An arginine on one strand of the immunity protein Imm1, from Pseudomonadota, is the landmark of this site, hydrogen bonding to both backbone and side chain in the first heavy-chain loop of an antibody Fv. The site also includes small nonpolar residues, acidic helices and a glycine-rich loop.

The Imm1 target sequence: MSDVIFVVETEERALTVYPGEAEAVAYCEGLDVEAAVWLFWASDGSPLQPEFTIPNTRGGFIVGNGTYHLVPAAPDHHAPLSEALDEILRLEPNPFFGSLGDIRTHLRRDAG

The starting Fv: VH: QVQLQESGPGLVKPSETLSLTCTVSGFSVSDANWHWVRQAPGKGLEWLGVIILLVLTKYNTPFTSRLTISVDTSKNQFSLKLSSVTAADTAVYYCARVKKRALDHWGQGTLVTVSS VL: EIVLTQSPDFQSVTPKEKVTITCRASQSVSNKLHWYQQKPDQSPKLLIKHVSTLESGIPSRFSGSGSGTDFTLTINSLEAEDAATYYCQQSGPFPYTFGQGTKLEIK

Modelled complex:
Amino acid sequence: MSDVIFVVETEERALTVYPGEAEAVAYCEGLDVEAAVWLFWASDGSPLQPEFTIPNTRGGFIVGNGTYHLVPAAPDHHAPLSEALDEILRLEPNPFFGSLGDIRTHLRRDAG
Amino acid sequence: QVQLQESGPGLVKPSETLSLTCTVSGFSVSDANWHWVRQAPGKGLEWLGVIILLVLTKYNTPFTSRLTISVDTSKNQFSLKLSSVTAADTAVYYCARVKKRALDHWGQGTLVTVSS
Amino acid sequence: EIVLTQSPDFQSVTPKEKVTITCRASQSVSNKLHWYQQKPDQSPKLLIKHVSTLESGIPSRFSGSGSGTDFTLTINSLEAEDAATYYCQQSGPFPYTFGQGTKLEIK
Repeated sequence: MSDVIFVVETEERALTVYPGEAEAVAYCEGLDVEAAVWLFWASDGSPLQPEFTIPNTRGGFIVGNGTYHLVPAAPDHHAPLSEALDEILRLEPNPFFGSLGDIRTHLRRDAG
Repeated sequence: QVQLQESGPGLVKPSETLSLTCTVSGFSVSDANWHWVRQAPGKGLEWLGVIILLVLTKYNTPFTSRLTISVDTSKNQFSLKLSSVTAADTAVYYCARVKKRALDHWGQGTLVTVSS
Repeated sequence: EIVLTQSPDFQSVTPKEKVTITCRASQSVSNKLHWYQQKPDQSPKLLIKHVSTLESGIPSRFSGSGSGTDFTLTINSLEAEDAATYYCQQSGPFPYTFGQGTKLEIK
């Protein structure tokens, strides 16, 4: 539970919960991440941002996804999940949380 | 139906801050991502920036130090501030909604003239 | 940033003719390429999204095609009301960019 990654698809406003960074990164392609299709938070709701080790490629005929990992976001990159949660329209089925309300409760306990 | 309406001063003095508001009706400002685009007289369209999920802003490169996009959910509005303006900032300013990566609704536009 | 170059800049056309406007991207934008119509003194209007998908309410004489870096907007039987400036736009990477525009006038 403490290792989960919260991911929001920014247009559909759907929240997905992954068991860890490896799963989140595998499902969220680098080109989409660079286009802000996906936003990331750590299990405590703190914002994460991608750090590319192999950049995305955009050739004349081929686009290719780069390789990235997640790091704490710069202070003004995006807000904590507790602030973004009201913008989210649905929670995708997952084994960690049954509802958006359960996530709100989780974030409040971690905040103190 | 979704309606977007820009408002603000039509004349701004050089070196001052251009401030515009987009009023959203028929749709909640909280439920979409919101863009600003401008068009200098007789010129093409220029994308300025976007606010995503009310928590992330992205700005076009020339504007990163001068542009602020913000939202007021209580008034169902989002706003643009562009500081240190010059005559080059004279343009029609549009607010727009994105859906499925395309700008599907646009405001009617408001002309802002930067002049002494 | 991705530069979109449209061709032609201007075209004077006869009603009922087929019109083709091209847009070339400096790098691949996959299918994140859209077309807008702007009539004089009006806001832009979305015509085609994701290369080839017609927006609701847009006449079927408009069509789009292409992939990667080369894209085309086609008007198969031009009508007088189609006199406007047309812009391509990419929504792949930030910043979003527009082509320089193609102005169509009726002969």

Binder residues are marked HC (heavy chain) or LC (light chain), and numbering runs sequentially along each chain, not by an antibody scheme. Every structure here, and every verdict on binding, comes from computation rather than measurement. Each variant makes one swap in the incumbent, the best design so far, and is compared with it.

We begin with N to G at HC position 33, in CDR-H1, where the asparagine hydrogen bonds to that arginine, target R13, and to the backbone of target T10. The variant is predicted to bind far worse. It cannot be placed reliably on the target, plausibly because glycine removes the bonding amide and loosens the loop.

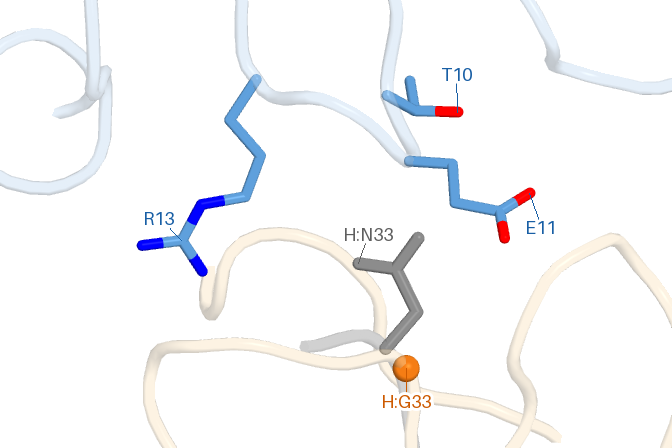
N to G at HC position 33, with the old side chain in gray, the new residue in orange, and target T10, E11 and R13 in blue. Throughout, dashed lines are the polar contacts of just the one model drawn; some don't hold up in repeat predictions, and the text doesn't count them.

Next is K to S at HC position 58, a CDR-H2 lysine that only grazes target H77. The computed call on binding is strongly unfavorable. No dependable model of the complex emerges, and so faint a contact does not explain so large a loss.

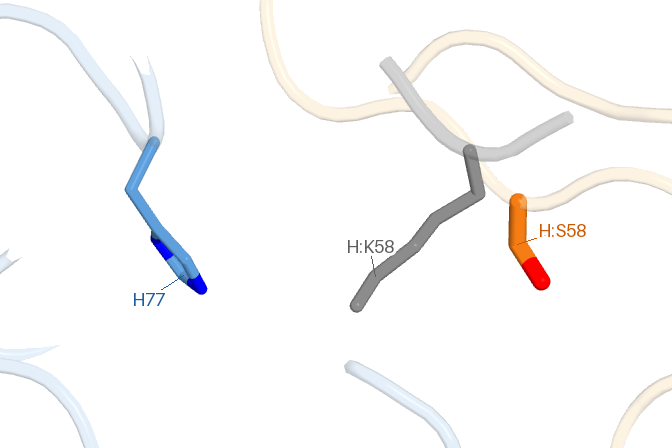
K to S at HC position 58, with target H77.

In CDR-L3, P to R at LC position 93 replaces a proline resting against target R58. Frankly, the prediction looks like a long step backward. The binding geometry becomes uncertain. Arginine may repel R58, and the loop may also miss proline's rigidity.

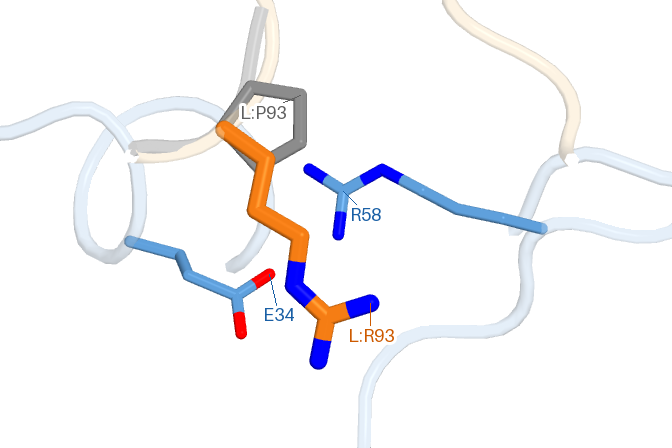
P to R at LC position 93, with target E34 and R58.

D to N at HC position 31 neutralizes a CDR-H1 aspartate that brushes target R13 and L89. Following this swap, the target is expected to be bound about as well as by the incumbent, which remains the starting design. Asparagine makes the same light contacts, suggesting that the charge matters little. Elsewhere, HC S30 gains a hydrogen bond to target E87, and HC L56 loses its packing against target H78.

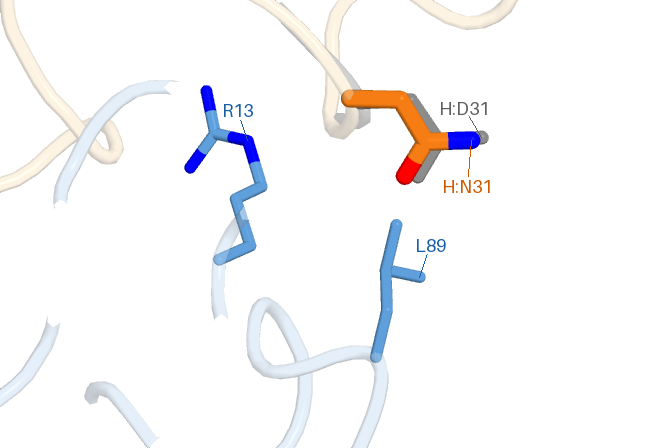
D to N at HC position 31, with target R13 and L89.

S to D at LC position 28 alters a CDR-L1 serine whose backbone hydrogen bonds to target R58 and G59. With aspartate, the binder likely ranks below the incumbent in predicted binding. There is no trustworthy arrangement to inspect, but a larger, charged side chain may disturb the close approach those backbone bonds need.

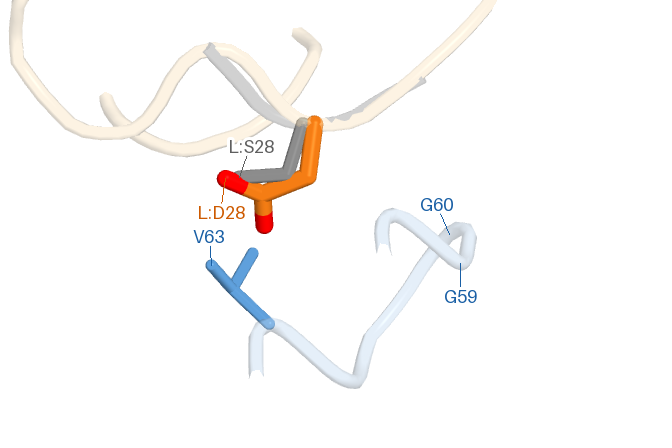
S to D at LC position 28, with target G59, G60 and V63.

L to Y at HC position 56 changes a CDR-H2 leucine lying against target L39, H77 and H78. This variant is predicted to bind far better and becomes the incumbent. Tyrosine keeps those neighbors and also reaches target A36. Meanwhile, HC S30 gains hydrogen bonds to target R13 and E87, and HC V55 meets target E83. The longer aromatic side chain probably fills this patch more fully and offers the histidines a flat face.

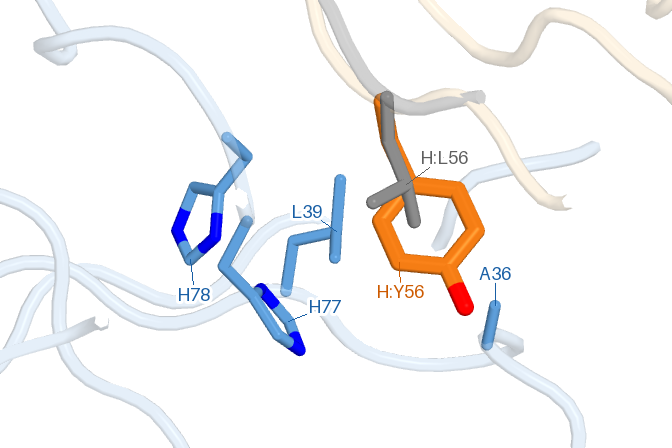
L to Y at HC position 56, with target A36, L39, H77 and H78.

F to I at LC position 94 removes a CDR-L3 ring that covers target A35 and A36. Evaluated for its modelled effect on binding, the swap is unfavorable. Isoleucine forms a backbone hydrogen bond with target E34 but gives up the alanine packing. Although LC S28 engages target R58 more closely, HC V55 loses target E83, HC Y56 loses target A36, and HC K100 loses a salt bridge to target E12. Those losses seem to outweigh the gains.

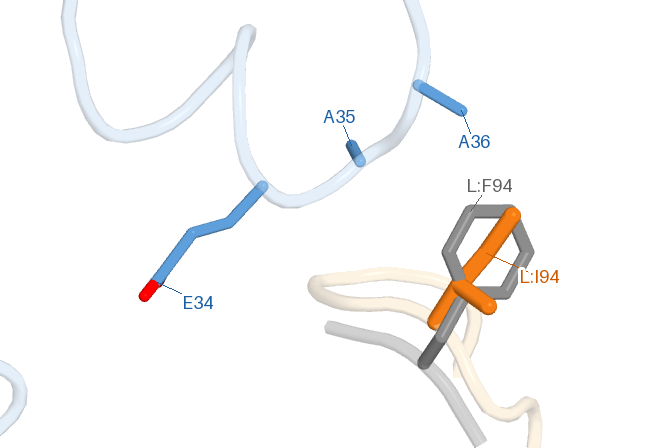
F to I at LC position 94, with target E34, A35 and A36.

F to L at LC position 94 starts from the same phenylalanine over target A35 and A36. Honestly, this one looks like an improvement in predicted binding, and it is carried forward. Leucine makes the backbone bond with target E34 while still packing against A35. LC S28 again draws closer to target R58, as LC Q27 lets go of it. Leucine and isoleucine are isomers, so shape is the likely difference: branching farther from the backbone may let leucine bond and pack at once.

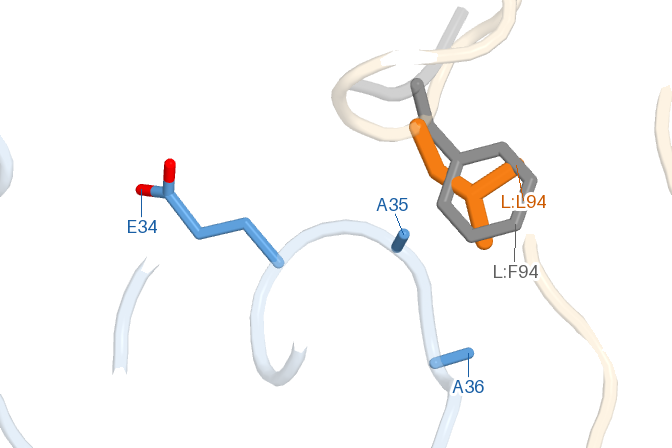
F to L at LC position 94, with target E34, A35 and A36.

D to E at HC position 31 lengthens an aspartate that now just skims target R13. After the swap, the target should be bound about as well as before, according to the prediction, so the incumbent stays. Glutamate's contact is equally slight, as befits a position on the rim of the interface.

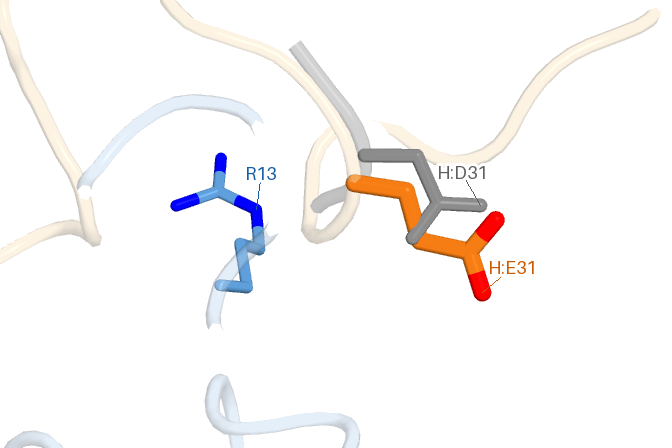
D to E at HC position 31, with target R13.

I to F at HC position 52 enlarges a CDR-H2 residue seated on target T10. With phenylalanine, the design is expected to rank far below the incumbent as a binder. The ring touches target T10 and A36, and LC Q27 regains target R58. However, HC L53 leaves target V8, and hydrogen bonds vanish from HC S30 to target E87 and from HC V55 to target A79. The added bulk probably pries its neighbors off the surface.

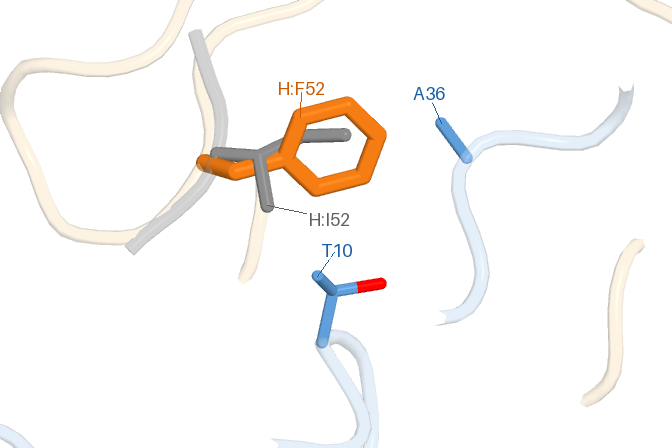
I to F at HC position 52, with target T10 and A36.

K to Y at HC position 100, in CDR-H3, replaces a lysine whose backbone hydrogen bonds to target E11. The variant binds worse in the model. The bond disappears, and tyrosine makes only glancing contact with target E11 and E12. A flexible, positive side chain likely suits these glutamates better, and even a backbone bond can depend on how the side chain sits.

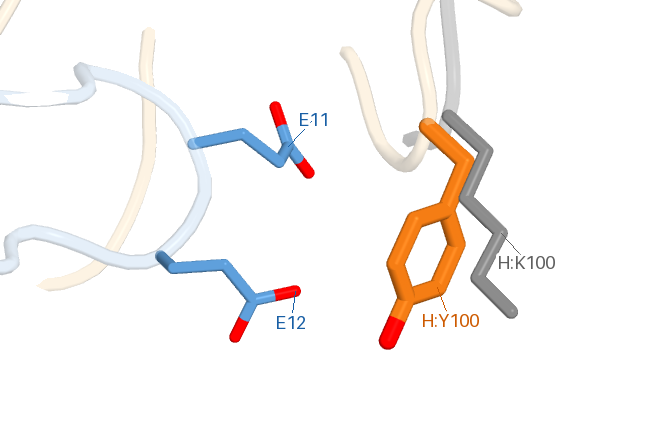
K to Y at HC position 100, with target E11 and E12.

G to D at LC position 92 adds a side chain to a CDR-L3 glycine that scarcely meets target A35. The computed verdict on binding is strongly unfavorable. Aspartate gains a salt bridge and a backbone hydrogen bond to target R58, so the contacts do not explain the result. Perhaps the loop needs glycine's small size or conformational freedom.

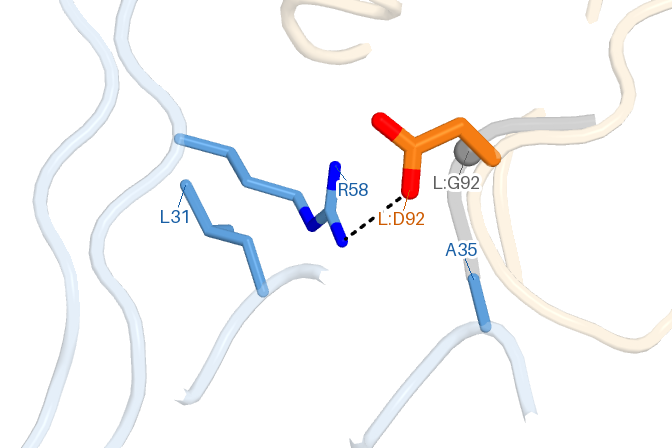
G to D at LC position 92, with target L31, A35 and R58.

L to R at HC position 54 changes a CDR-H2 leucine leaning on target E87. In the prediction this looks like a step forward, and it becomes the incumbent. Arginine preserves the packing and adds a salt bridge to E87. Its hydrocarbon stem apparently does leucine's job while its charged tip complements the acid.

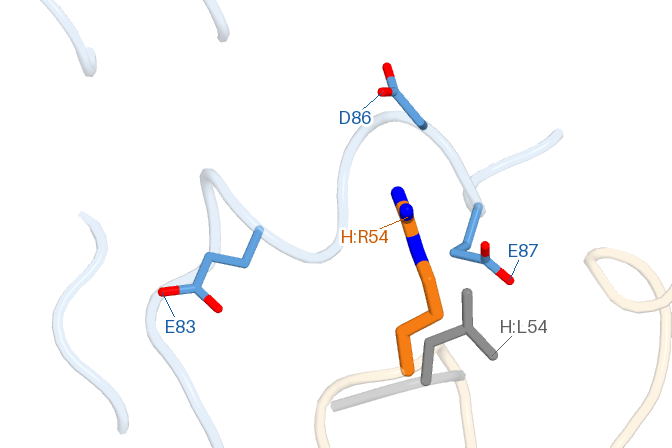
L to R at HC position 54, with target E83, D86 and E87.

D to E at HC position 31 returns in this new background, where the aspartate lightly touches target R13 and L89. Following the swap, predicted binding is about level with the incumbent's, and aspartate stays. Glutamate now settles against target L89, but that peripheral contact seems to be worth little.

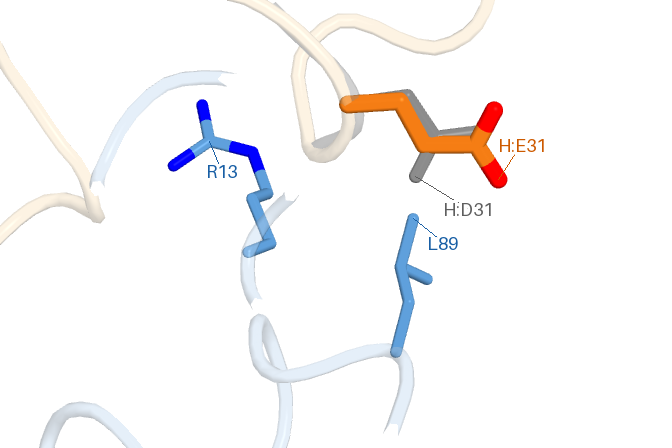
D to E at HC position 31, with target R13 and L89.

K to Y at LC position 32 replaces a CDR-L1 lysine that has no consistent contact with the target. With tyrosine, the binder is predicted to rank above the incumbent and takes its place. The ring just reaches target D32, and the hydrogen bond from HC N33 to the target T10 backbone, seen in the starting design, reappears. The direct contact explains little, so the benefit may be indirect, perhaps through steadier neighboring loops.

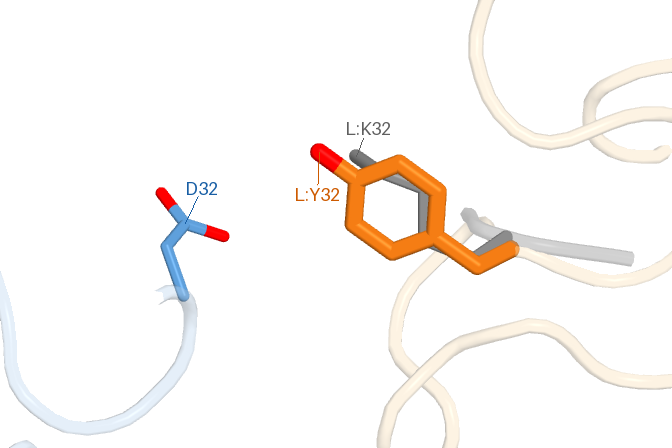
K to Y at LC position 32, with target D32.

S to Y at HC position 30 changes a CDR-H1 serine that hydrogen bonds to target R13 through its backbone and to target E87 through its hydroxyl. The variant is predicted to bind worse. Tyrosine keeps the R13 bond but merely rests against E87, and HC N33 loses its bond to target T10. The ring probably carries its hydroxyl too far out to stand in for serine's.

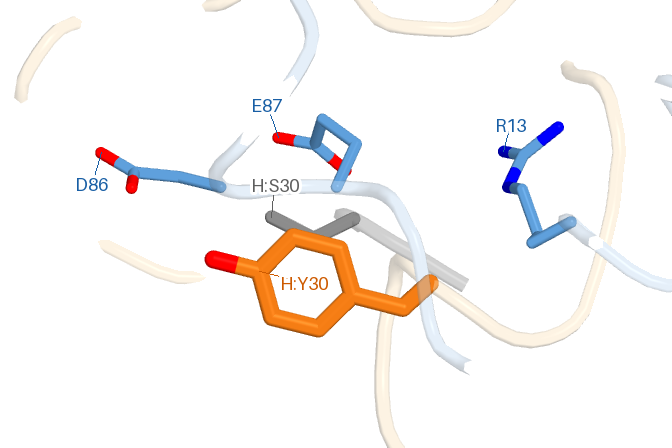
S to Y at HC position 30, with target R13, D86 and E87.

The best design overall combines L to R at HC position 54, L to Y at HC position 56, K to Y at LC position 32 and F to L at LC position 94. It is predicted to bind far better than the start, with a confidently modelled interface.

Its sequence: VH: QVQLQESGPGLVKPSETLSLTCTVSGFSVSDANWHWVRQAPGKGLEWLGVIILRVYTKYNTPFTSRLTISVDTSKNQFSLKLSSVTAADTAVYYCARVKKRALDHWGQGTLVTVSS VL: EIVLTQSPDFQSVTPKEKVTITCRASQSVSNYLHWYQQKPDQSPKLLIKHVSTLESGIPSRFSGSGSGTDFTLTINSLEAEDAATYYCQQSGPLPYTFGQGTKLEIK

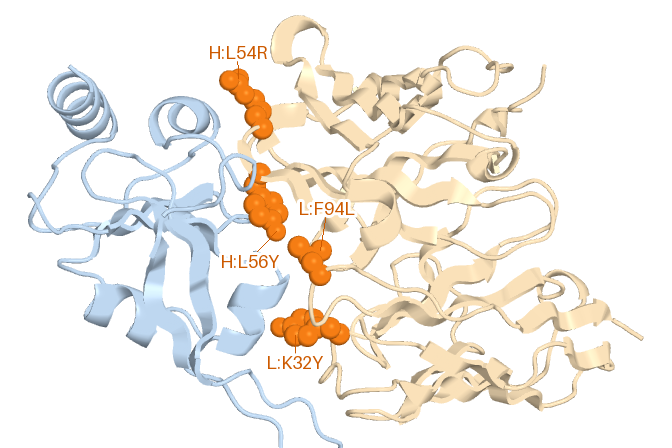
The whole final complex, with the target in pale blue, the binder in pale orange, and the side chains that differ from the start as orange spheres.

The predictions favor a binder whose CDR-H2 fits the surface closely. That means an aromatic HC Y56 against target A36, L39, H77 and H78, and a positive HC R54 at target E87. Beside them, modestly sized HC I52 sits on target T10, while HC L53 and V55, never varied here, supply further packing. In CDR-H1, short polar side chains are preferred: HC N33 for target T10 and R13, and HC S30 for target E87. HC position 31 accepts D, N or E, and lysine is favored over tyrosine at HC position 100, by target E11.

On the light chain, the predictions favor leucine at LC position 94 against target E34 and A35, tyrosine at LC position 32, and LC S28 and P93 left in place around target R58. They argue against new charges at LC positions 28, 92 and 93, and against bulky rings at HC positions 30 and 52. They also favor keeping HC K58 and LC G92, which hardly touch the target yet appear costly to replace.